# Covering a greasy strand on bL21: a nanobody loop, one replacement at a time

## The surface being covered

The binder lies across neighbouring strands and loops of its target, where greasy side chains sit in the middle and charged or polar ones around them. The target is large ribosomal subunit protein bL21 from Rickettsia peacockii, and the sequence shown may be only one domain of it. The binder is a nanobody of 120 residues. Nothing described here was made or tested in a laboratory: the structures and the binding effects are all computed predictions.

Target sequence: MFAVIKAGGKQYKVDRNSIIKVEKIDGELGSKIQFDQVLMIGEYSKPSFIGTPIVKGAVVTAEITNQLKDNKIIVFKKKRRKNYRRKAGHRQELTELKILDITKQ

Starting design: QVQLQESGGGLVQPGGSLRLSCTASESLSSIKGLGWYRQISGKERELVARIRIRRGSTDYSDSVKGRFTITRDNTKNTVYLQMNSLKRGDTAVYYCNAKVRREDYTLFIWGQGTQVTVSS

A model of the two together, with the target as the first chain:
Amino acid sequence: MFAVIKAGGKQYKVDRNSIIKVEKIDGELGSKIQFDQVLMIGEYSKPSFIGTPIVKGAVVTAEITNQLKDNKIIVFKKKRRKNYRRKAGHRQELTELKILDITKQ
Amino acid sequence: QVQLQESGGGLVQPGGSLRLSCTASESLSSIKGLGWYRQISGKERELVARIRIRRGSTDYSDSVKGRFTITRDNTKNTVYLQMNSLKRGDTAVYYCNAKVRREDYTLFIWGQGTQVTVSS
């Protein structure tokens, strides 16, 4: 069984025990989260429920497992003869979640 | 970041009283519910009392009804648990818990806990 959830303007396909990284959620490690913006629930052999746009009564429960900063470093490889600028990495704050359960009704 | 700060725990004799406080780091308007759970040594956390912030409705475990009262002060972002007629079986770590609604999700947040010890 899997679900598609909407969080932070993005969609995530998850099943039980999936690990996903989402936009930062303010919470300590071990905090529980419930997502109720469930767009779809399906089984790998056949789909079960498709939202219009939300599957009513569907909830995905998750737990915060890590709080992260994601580094992205952009490196210019061009020969340095003039105003070369090396853009330092910037960090996007992310929260790592473990999916605990997918329930409906 | 929503954080919960508990205070008011301590040592008290049987029959005594304590008042626990739980202060949220942001306005209670974003918090749907606030409550108290306790963990008696060797057992799982159990509900003690909770209050729905908007409606003001309360819920108590059977073991504390008539002895404990949960109240709120929205101006201080604080919920109180008045514990009267304390018994040795009330000895536990008391945790504040908040149900925080955001646009796309609900977050469940715990405080650090405060020890309540009922002993002569």

Numbering runs sequentially along each chain, not by an antibody scheme. In the starting model, most of the contact comes from the binder's CDR3 loop. Binder Y105 and L107 both touch target I25 and I33, and Y105 also reaches F35. Binder D104 sits near A7 and G8, while T106 and F108 run beside Q34 and K32. R101 forms a salt bridge with target D36, and Q1, in the framework, rests on D26.

Each trial changes the best design so far, and its replacements are carried forward only if the complex is predicted to be stronger.

## Around I33: binder positions 105, 107 and 108

Trial 1. What do Y105->S and F108->D, made together, do to the strength of the complex? Y105 covers target I25, I33 and F35. F108 shares a backbone-to-backbone hydrogen bond with K32, and its side chain lies on K32 and Q34.

Prediction: They weaken it, so the starting design remains the best design so far. S105 keeps only F35. D108 retains the backbone bond and touches K32 but not Q34, while binder D104 gains contacts with K6 and Q37. Serine is probably too small to replace the tyrosine ring, though the pair cannot be separated here.

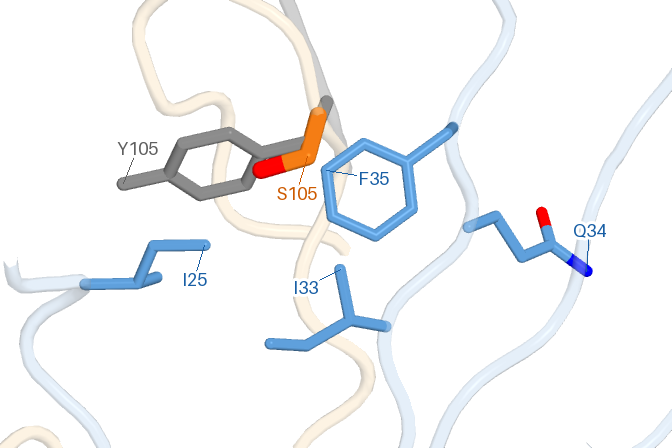
Y105->S, with the old side chain in gray, the new one in orange and target residues I25, I33, Q34 and F35 in blue. Dashes in these pictures mark polar contacts in a single prediction; the description keeps to bonds found in a majority of the models.

Trial 2. Do Y105->S and L107->F sacrifice binding strength? Both original side chains touch target I25 and I33, and Y105 also touches F35.

Prediction: Yes, a great deal of it, and neither replacement is kept. The model finds no reliable placement for either new residue, so there are no new contacts to explain the loss. Losing the tyrosine ring may contribute, but the share of each change is unknown.

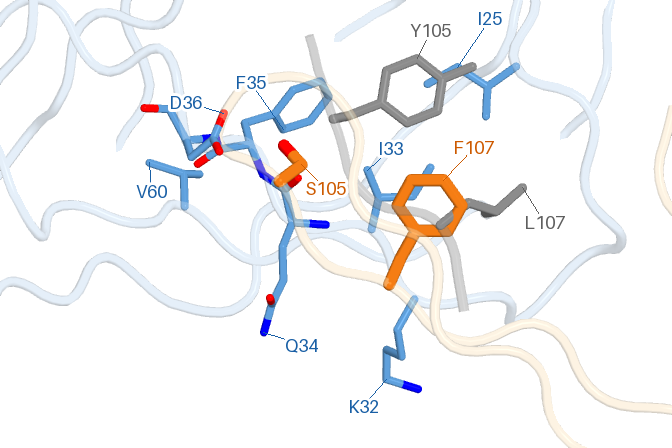
Y105->S and L107->F laid onto the earlier design's pose, near target residues I25, I33, Q34 and F35.

Trial 3. Would Y105->W and F108->G help or hurt the interaction with the target? Y105 still covers I25, I33 and F35, and F108 still pairs with K32 through its backbone while resting on K32 and Q34.

Prediction: Neither, really; the starting design stays in place. W105 touches the same three target residues. G108 keeps the backbone bond but has no side chain to lay on K32 or Q34. Tryptophan is also large and aromatic, which may be why it can stand in for tyrosine.

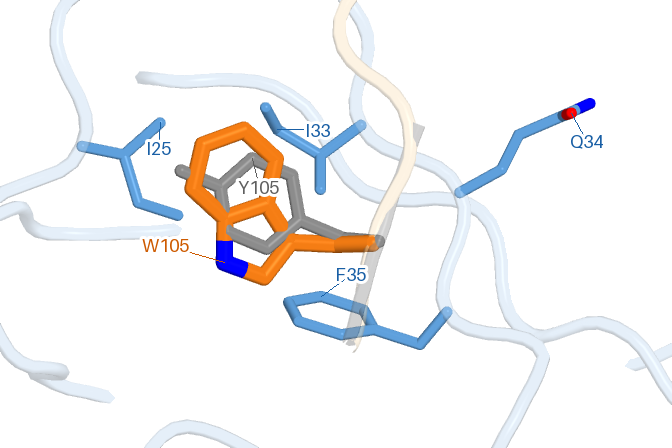
Y105->W beside target residues I25, I33, Q34 and F35.

## From A7 to I33: binder positions 103, 104, 105 and 107

Trial 4. Choose one label for D104->N with L107->E: beneficial, detrimental or neutral. D104 rests on target A7, and its side chain hydrogen-bonds to the backbone of G8. L107 touches I25 and I33.

Prediction: Detrimental, by a wide margin, so the best design so far is unchanged. Neither new residue can be placed with confidence. A charged glutamate is likely a poor match for two isoleucines, but the asparagine may share the blame.

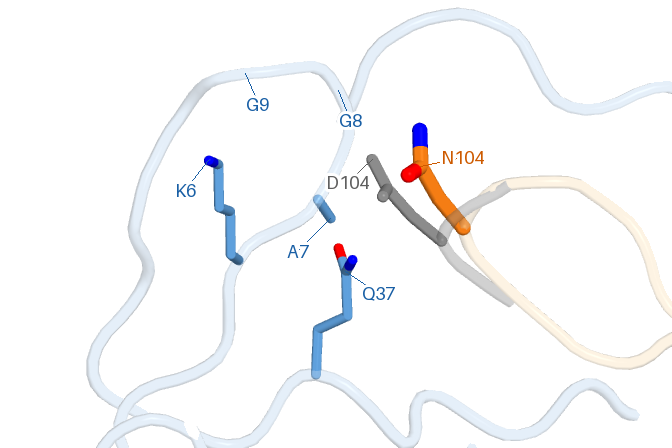
D104->N near target residues A7, G8 and Q37.

Trial 5. Does the variant with D104->W and Y105->I retain, exceed or fall short of the binding of the best design so far? The aspartate contacts A7 and G8; the tyrosine covers I25, I33 and F35.

Prediction: It falls far short, and both replacements are dropped. The positions of W104 and I105 are too uncertain to read contacts from. Isoleucine is greasy but has no aromatic ring, a possible reason for the loss, though this trial does not isolate it.

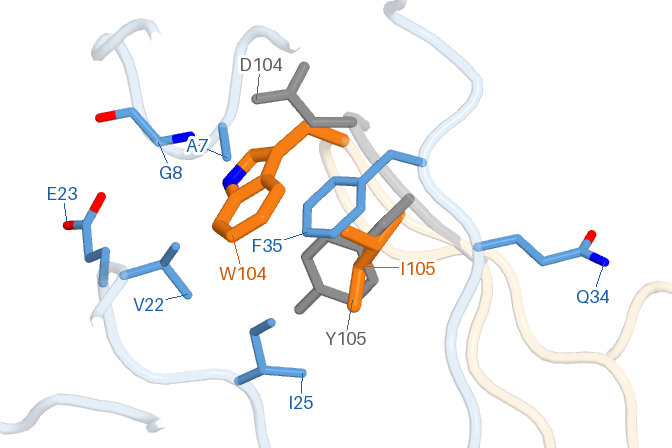
D104->W and Y105->I near target residues A7, V22, I25 and F35.

Trial 6. Rate D104->T with Y105->L as positive, negative or null for affinity. The same two residues are at stake: D104 at A7 and G8, Y105 over I25, I33 and F35.

Prediction: Negative, most likely, and strongly so; the starting design is kept. Again the modelled pose is unreliable at both positions. Leucine, like isoleucine, lacks a ring, and threonine has no charge, so either change could matter.

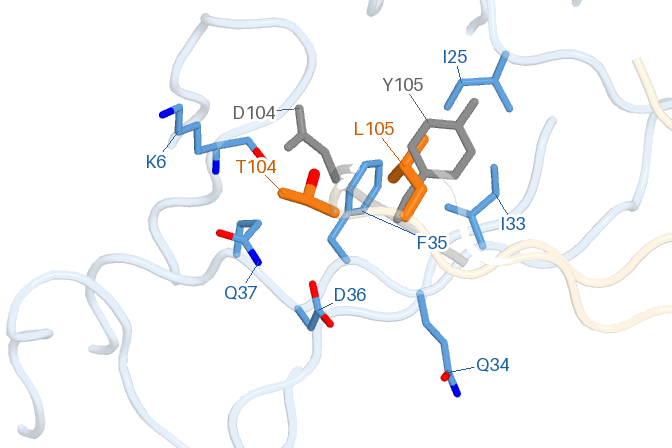
D104->T and Y105->L laid onto the earlier design's pose, near target residues I25, I33, F35 and Q37.

Trial 7. What does L107->F do to the strength of the complex when made alone? L107 touches target I25 and I33.

Prediction: It weakens it, and leucine stays. F107 touches I33 but no longer I25, and neighbouring F108 loses its backbone bond with K32. The bulkier phenylalanine probably fits less well here.

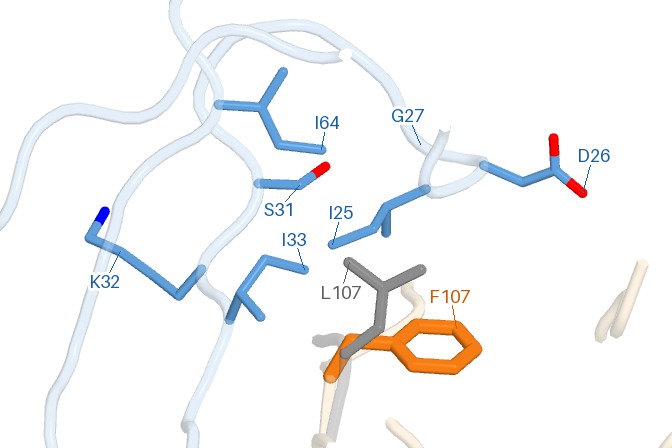
L107->F near target residues I25, S31, K32 and I33.

Trial 8. Do E103->S and D104->W sacrifice binding strength? E103 has no steady contact with the target. D104 rests on A7 and hydrogen-bonds through its side chain to the backbone of G8.

Prediction: No, strength improves, and both replacements are carried into the new best design so far. W104 spreads over A7, G8, V22, E23, I25 and F35, while S103 just grazes Q37. Binder Y105 lets go of I33 but keeps I25 and F35. The large aromatic side chain likely gains by covering more greasy surface, although the trial does not separate it from the serine.

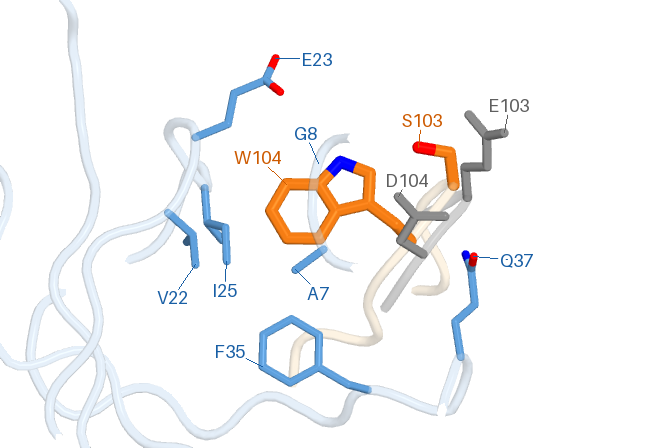
D104->W and E103->S near target residues A7, V22, E23, I25, F35 and Q37.

## Along the strand: binder positions 103 to 108

Trial 9. Would Y105->V help or hurt the interaction with the target? In the current best design so far, Y105 touches I25 and F35.

Prediction: Hurt, and badly; tyrosine is retained. V105 has no dependable modelled position. Valine is greasy but small and ringless, so greasiness alone is probably not enough here.

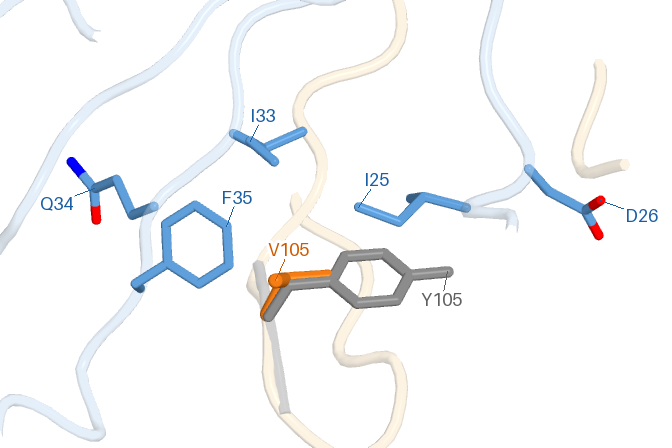
Y105->V near target residues I25, I33 and F35.

Trial 10. Choose one label for T106->S with F108->E: beneficial, detrimental or neutral. T106 pairs backbone to backbone with Q34. F108 does the same with K32, and its side chain touches K32 and Q34.

Prediction: Neutral, so neither is carried forward. Both backbone bonds persist, E108 loses the side-chain contacts, and Y105 touches I33 again. Serine is still small and polar, and the retained backbone bonds may matter more than the side chains.

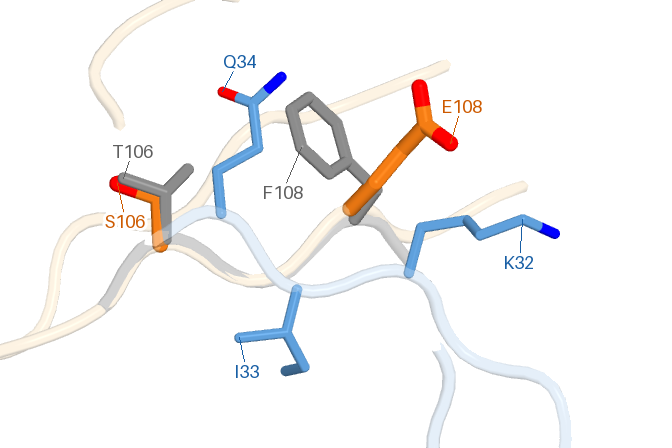
F108->E and T106->S near target residues K32, I33 and Q34.

Trial 11. Does the variant with S103->W and F108->T retain, exceed or fall short of the binding of the best design so far? S103 only grazes Q37, while F108 has its backbone bond to K32 and side-chain contacts with K32 and Q34.

Prediction: It retains it, with no gain to carry forward. W103 hydrogen-bonds to Q37 through its own backbone, T108 keeps only the backbone bond, and Y105 again reaches I33. Since the new bond at 103 does not use the tryptophan side chain, that bulk probably adds little.

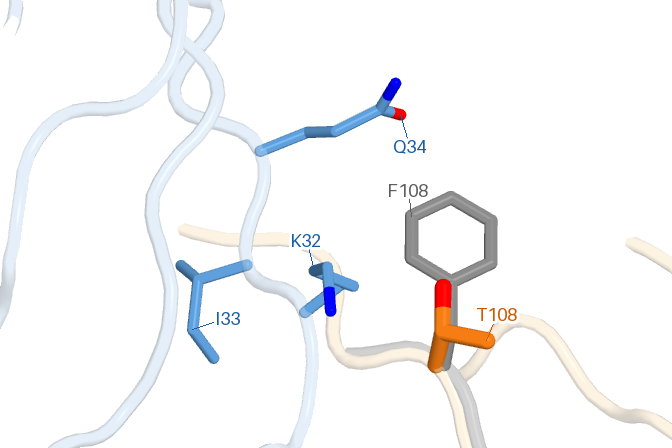
F108->T near target residues K32, I33 and Q34.

Trial 12. Rate Y105->S, now made alone, as positive, negative or null for affinity. Y105 touches I25 and F35.

Prediction: Negative, most likely, and the tyrosine stays. S105 still meets F35 but loses I25, consistent with serine being too small and polar for this spot. The contacts do not explain why valine is predicted to cost more than serine.

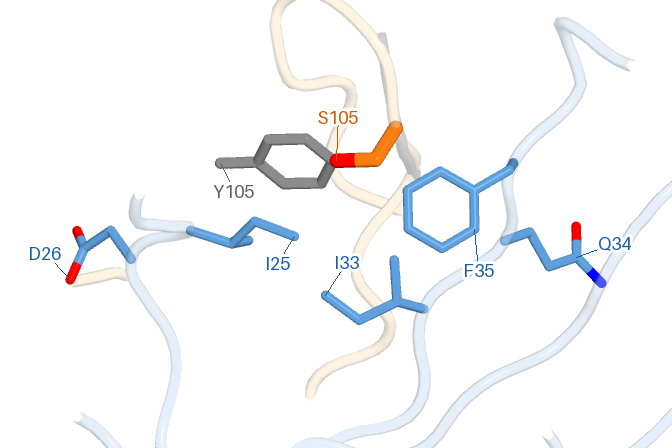
Y105->S near target residues I25, I33, Q34 and F35.

Trial 13. What do S103->A and T106->V do to the strength of the complex? S103 brushes Q37, and T106 shares a backbone-to-backbone bond with Q34.

Prediction: Nothing notable, so the best design so far is unchanged. A103 makes the same light contact, and V106 the same backbone bond. Swapping polar side chains for greasy ones seems to matter little where the main bond is made by the backbone.

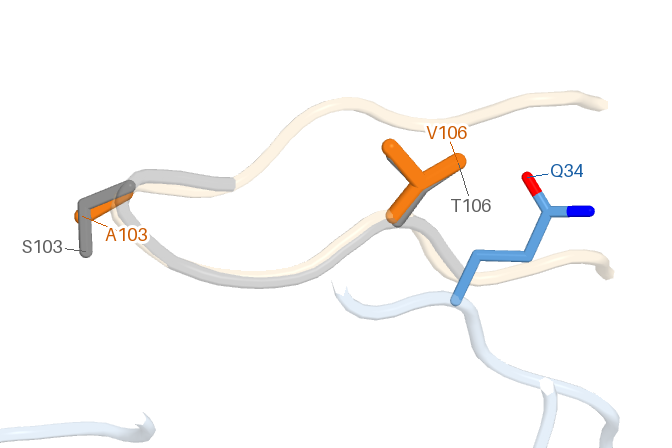
T106->V and S103->A near target residue Q34.

Trial 14. Do S103->G and Y105->T sacrifice binding strength? S103 barely meets Q37; Y105 covers I25 and F35.

Prediction: Yes, heavily, and both are left out. The model cannot settle either new residue. Threonine is small and has no ring, the likelier source of the loss, but glycine's part is not isolated.

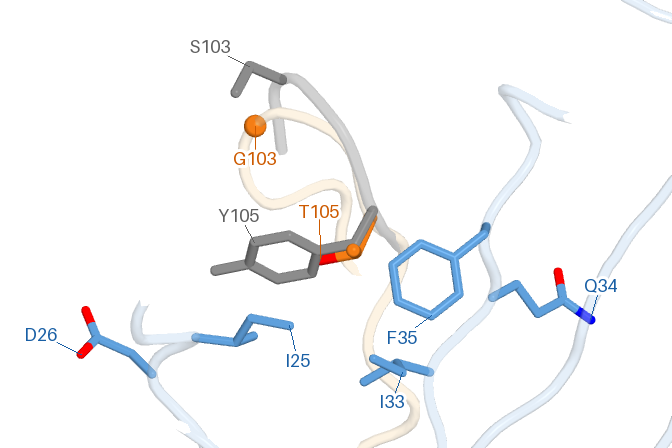
Y105->T and S103->G near target residues I25, I33 and F35.

Trial 15. Would Y105->S and L107->T help or hurt the interaction with the target? Y105 touches I25 and F35, and L107 now touches only I33.

Prediction: Hurt, by a large amount, so both original residues remain. S105 keeps F35, and T107 still touches I33. The predicted loss exceeds that of Y105->S alone, so the more polar threonine probably adds to it, even though its listed contact is unchanged.

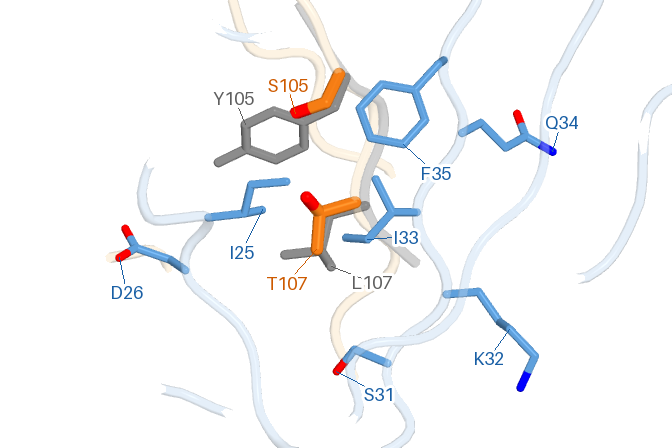
L107->T and Y105->S near target residues I25, S31, I33 and F35.

## The K32 end: binder positions 107 and 108, with 54

Trial 16. Choose one label for L107->I: beneficial, detrimental or neutral. L107 touches I33.

Prediction: Beneficial, and I107 joins S103 and W104 in the best design so far. I107 touches both S31 and I33, and Y105 regains I33. Isoleucine is as greasy as leucine and similar in size but differently shaped, which may suit this spot better.

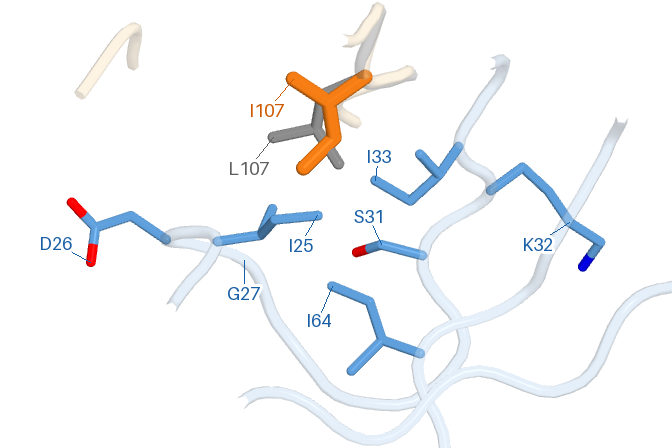
L107->I near target residues I25, S31, K32 and I33.

Trial 17. Does the F108->E variant retain, exceed or fall short of the binding of the best design so far? F108 pairs with K32 through the backbone and rests its side chain on K32 and Q34.

Prediction: It retains it, so phenylalanine stays. E108 keeps the backbone bond but not the side-chain contacts. With this replacement tested alone, the aromatic side chain looks expendable.

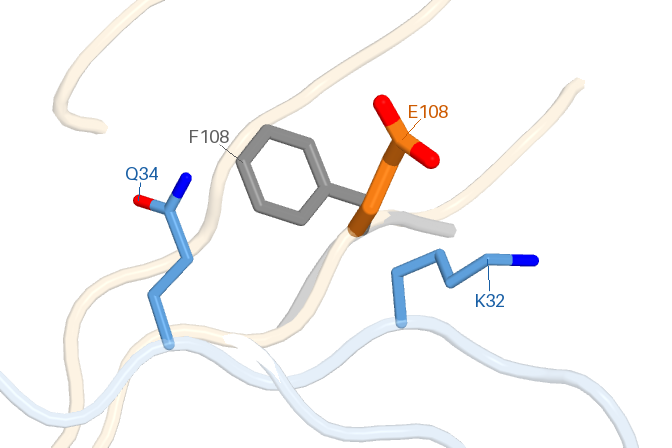
F108->E near target residues K32 and Q34.

Trial 18. Rate R54->E with F108->E as positive, negative or null for affinity. R54, in CDR2, has no steady contact with the target; F108 makes its usual contacts with K32 and Q34.

Prediction: Null, most likely, and neither is adopted. E54 is also without steady contact, E108 keeps only its backbone bond, and S103 gains a hydrogen bond from its backbone to Q37. Reversing the charge at 54 probably matters little because that residue does not touch the target.

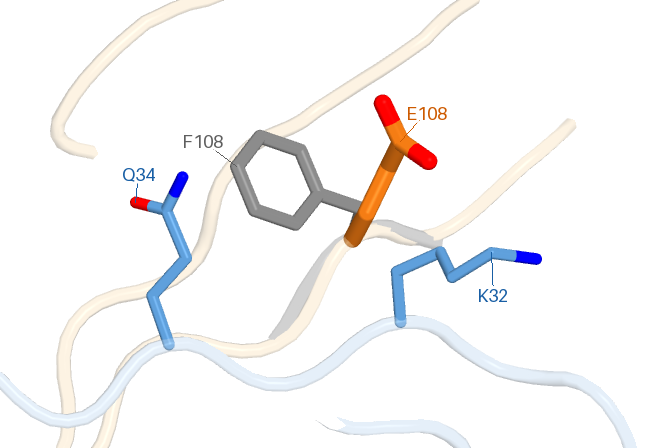
F108->E near target residues K32 and Q34.

## The whole interface

The overall best is the starting design with E103->S, D104->W and L107->I. It is predicted to bind far more strongly than the start, with moderate confidence in its modelled interface.

Final design: QVQLQESGGGLVQPGGSLRLSCTASESLSSIKGLGWYRQISGKERELVARIRIRRGSTDYSDSVKGRFTITRDNTKNTVYLQMNSLKRGDTAVYYCNAKVRRSWYTIFIWGQGTQVTVSS

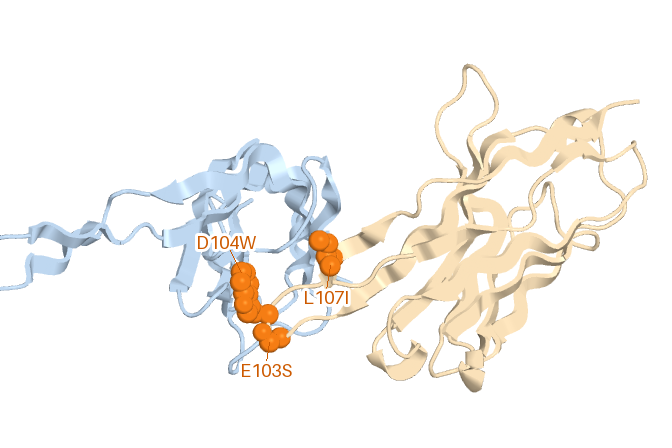
The whole final complex, with the target in pale blue, the binder in pale orange and the side chains that differ from the start as orange spheres.

## What this target wants from a binder

The predictions favor a large aromatic side chain at binder position 105, over target I25, I33 and F35. Tyrosine serves well, and tryptophan held its own when paired with F108->G. Serine and valine each lose strength alone; threonine, leucine and isoleucine appear only in losing pairs.

At 104, the predictions favor tryptophan, spread from A7 to F35, but its gain came together with E103->S. It also appears in a losing pair with Y105->I, so it may depend on what sits at 105.

At 107, facing I33, a mid-sized greasy side chain is favored, with isoleucine ahead of leucine. Phenylalanine is predicted to be worse, and threonine and glutamate look unwise, though both were tried only in pairs.

Positions 106 and 108 seem to contribute mainly through backbone bonds to Q34 and K32, so their side chains can vary. Position 103 also looks tolerant. The salt bridge from R101 to D36 and the contact of Q1 with D26 were never varied, so keeping them is caution, not a tested lesson. Above all, avoid trading the ring at 105 for something small or ringless.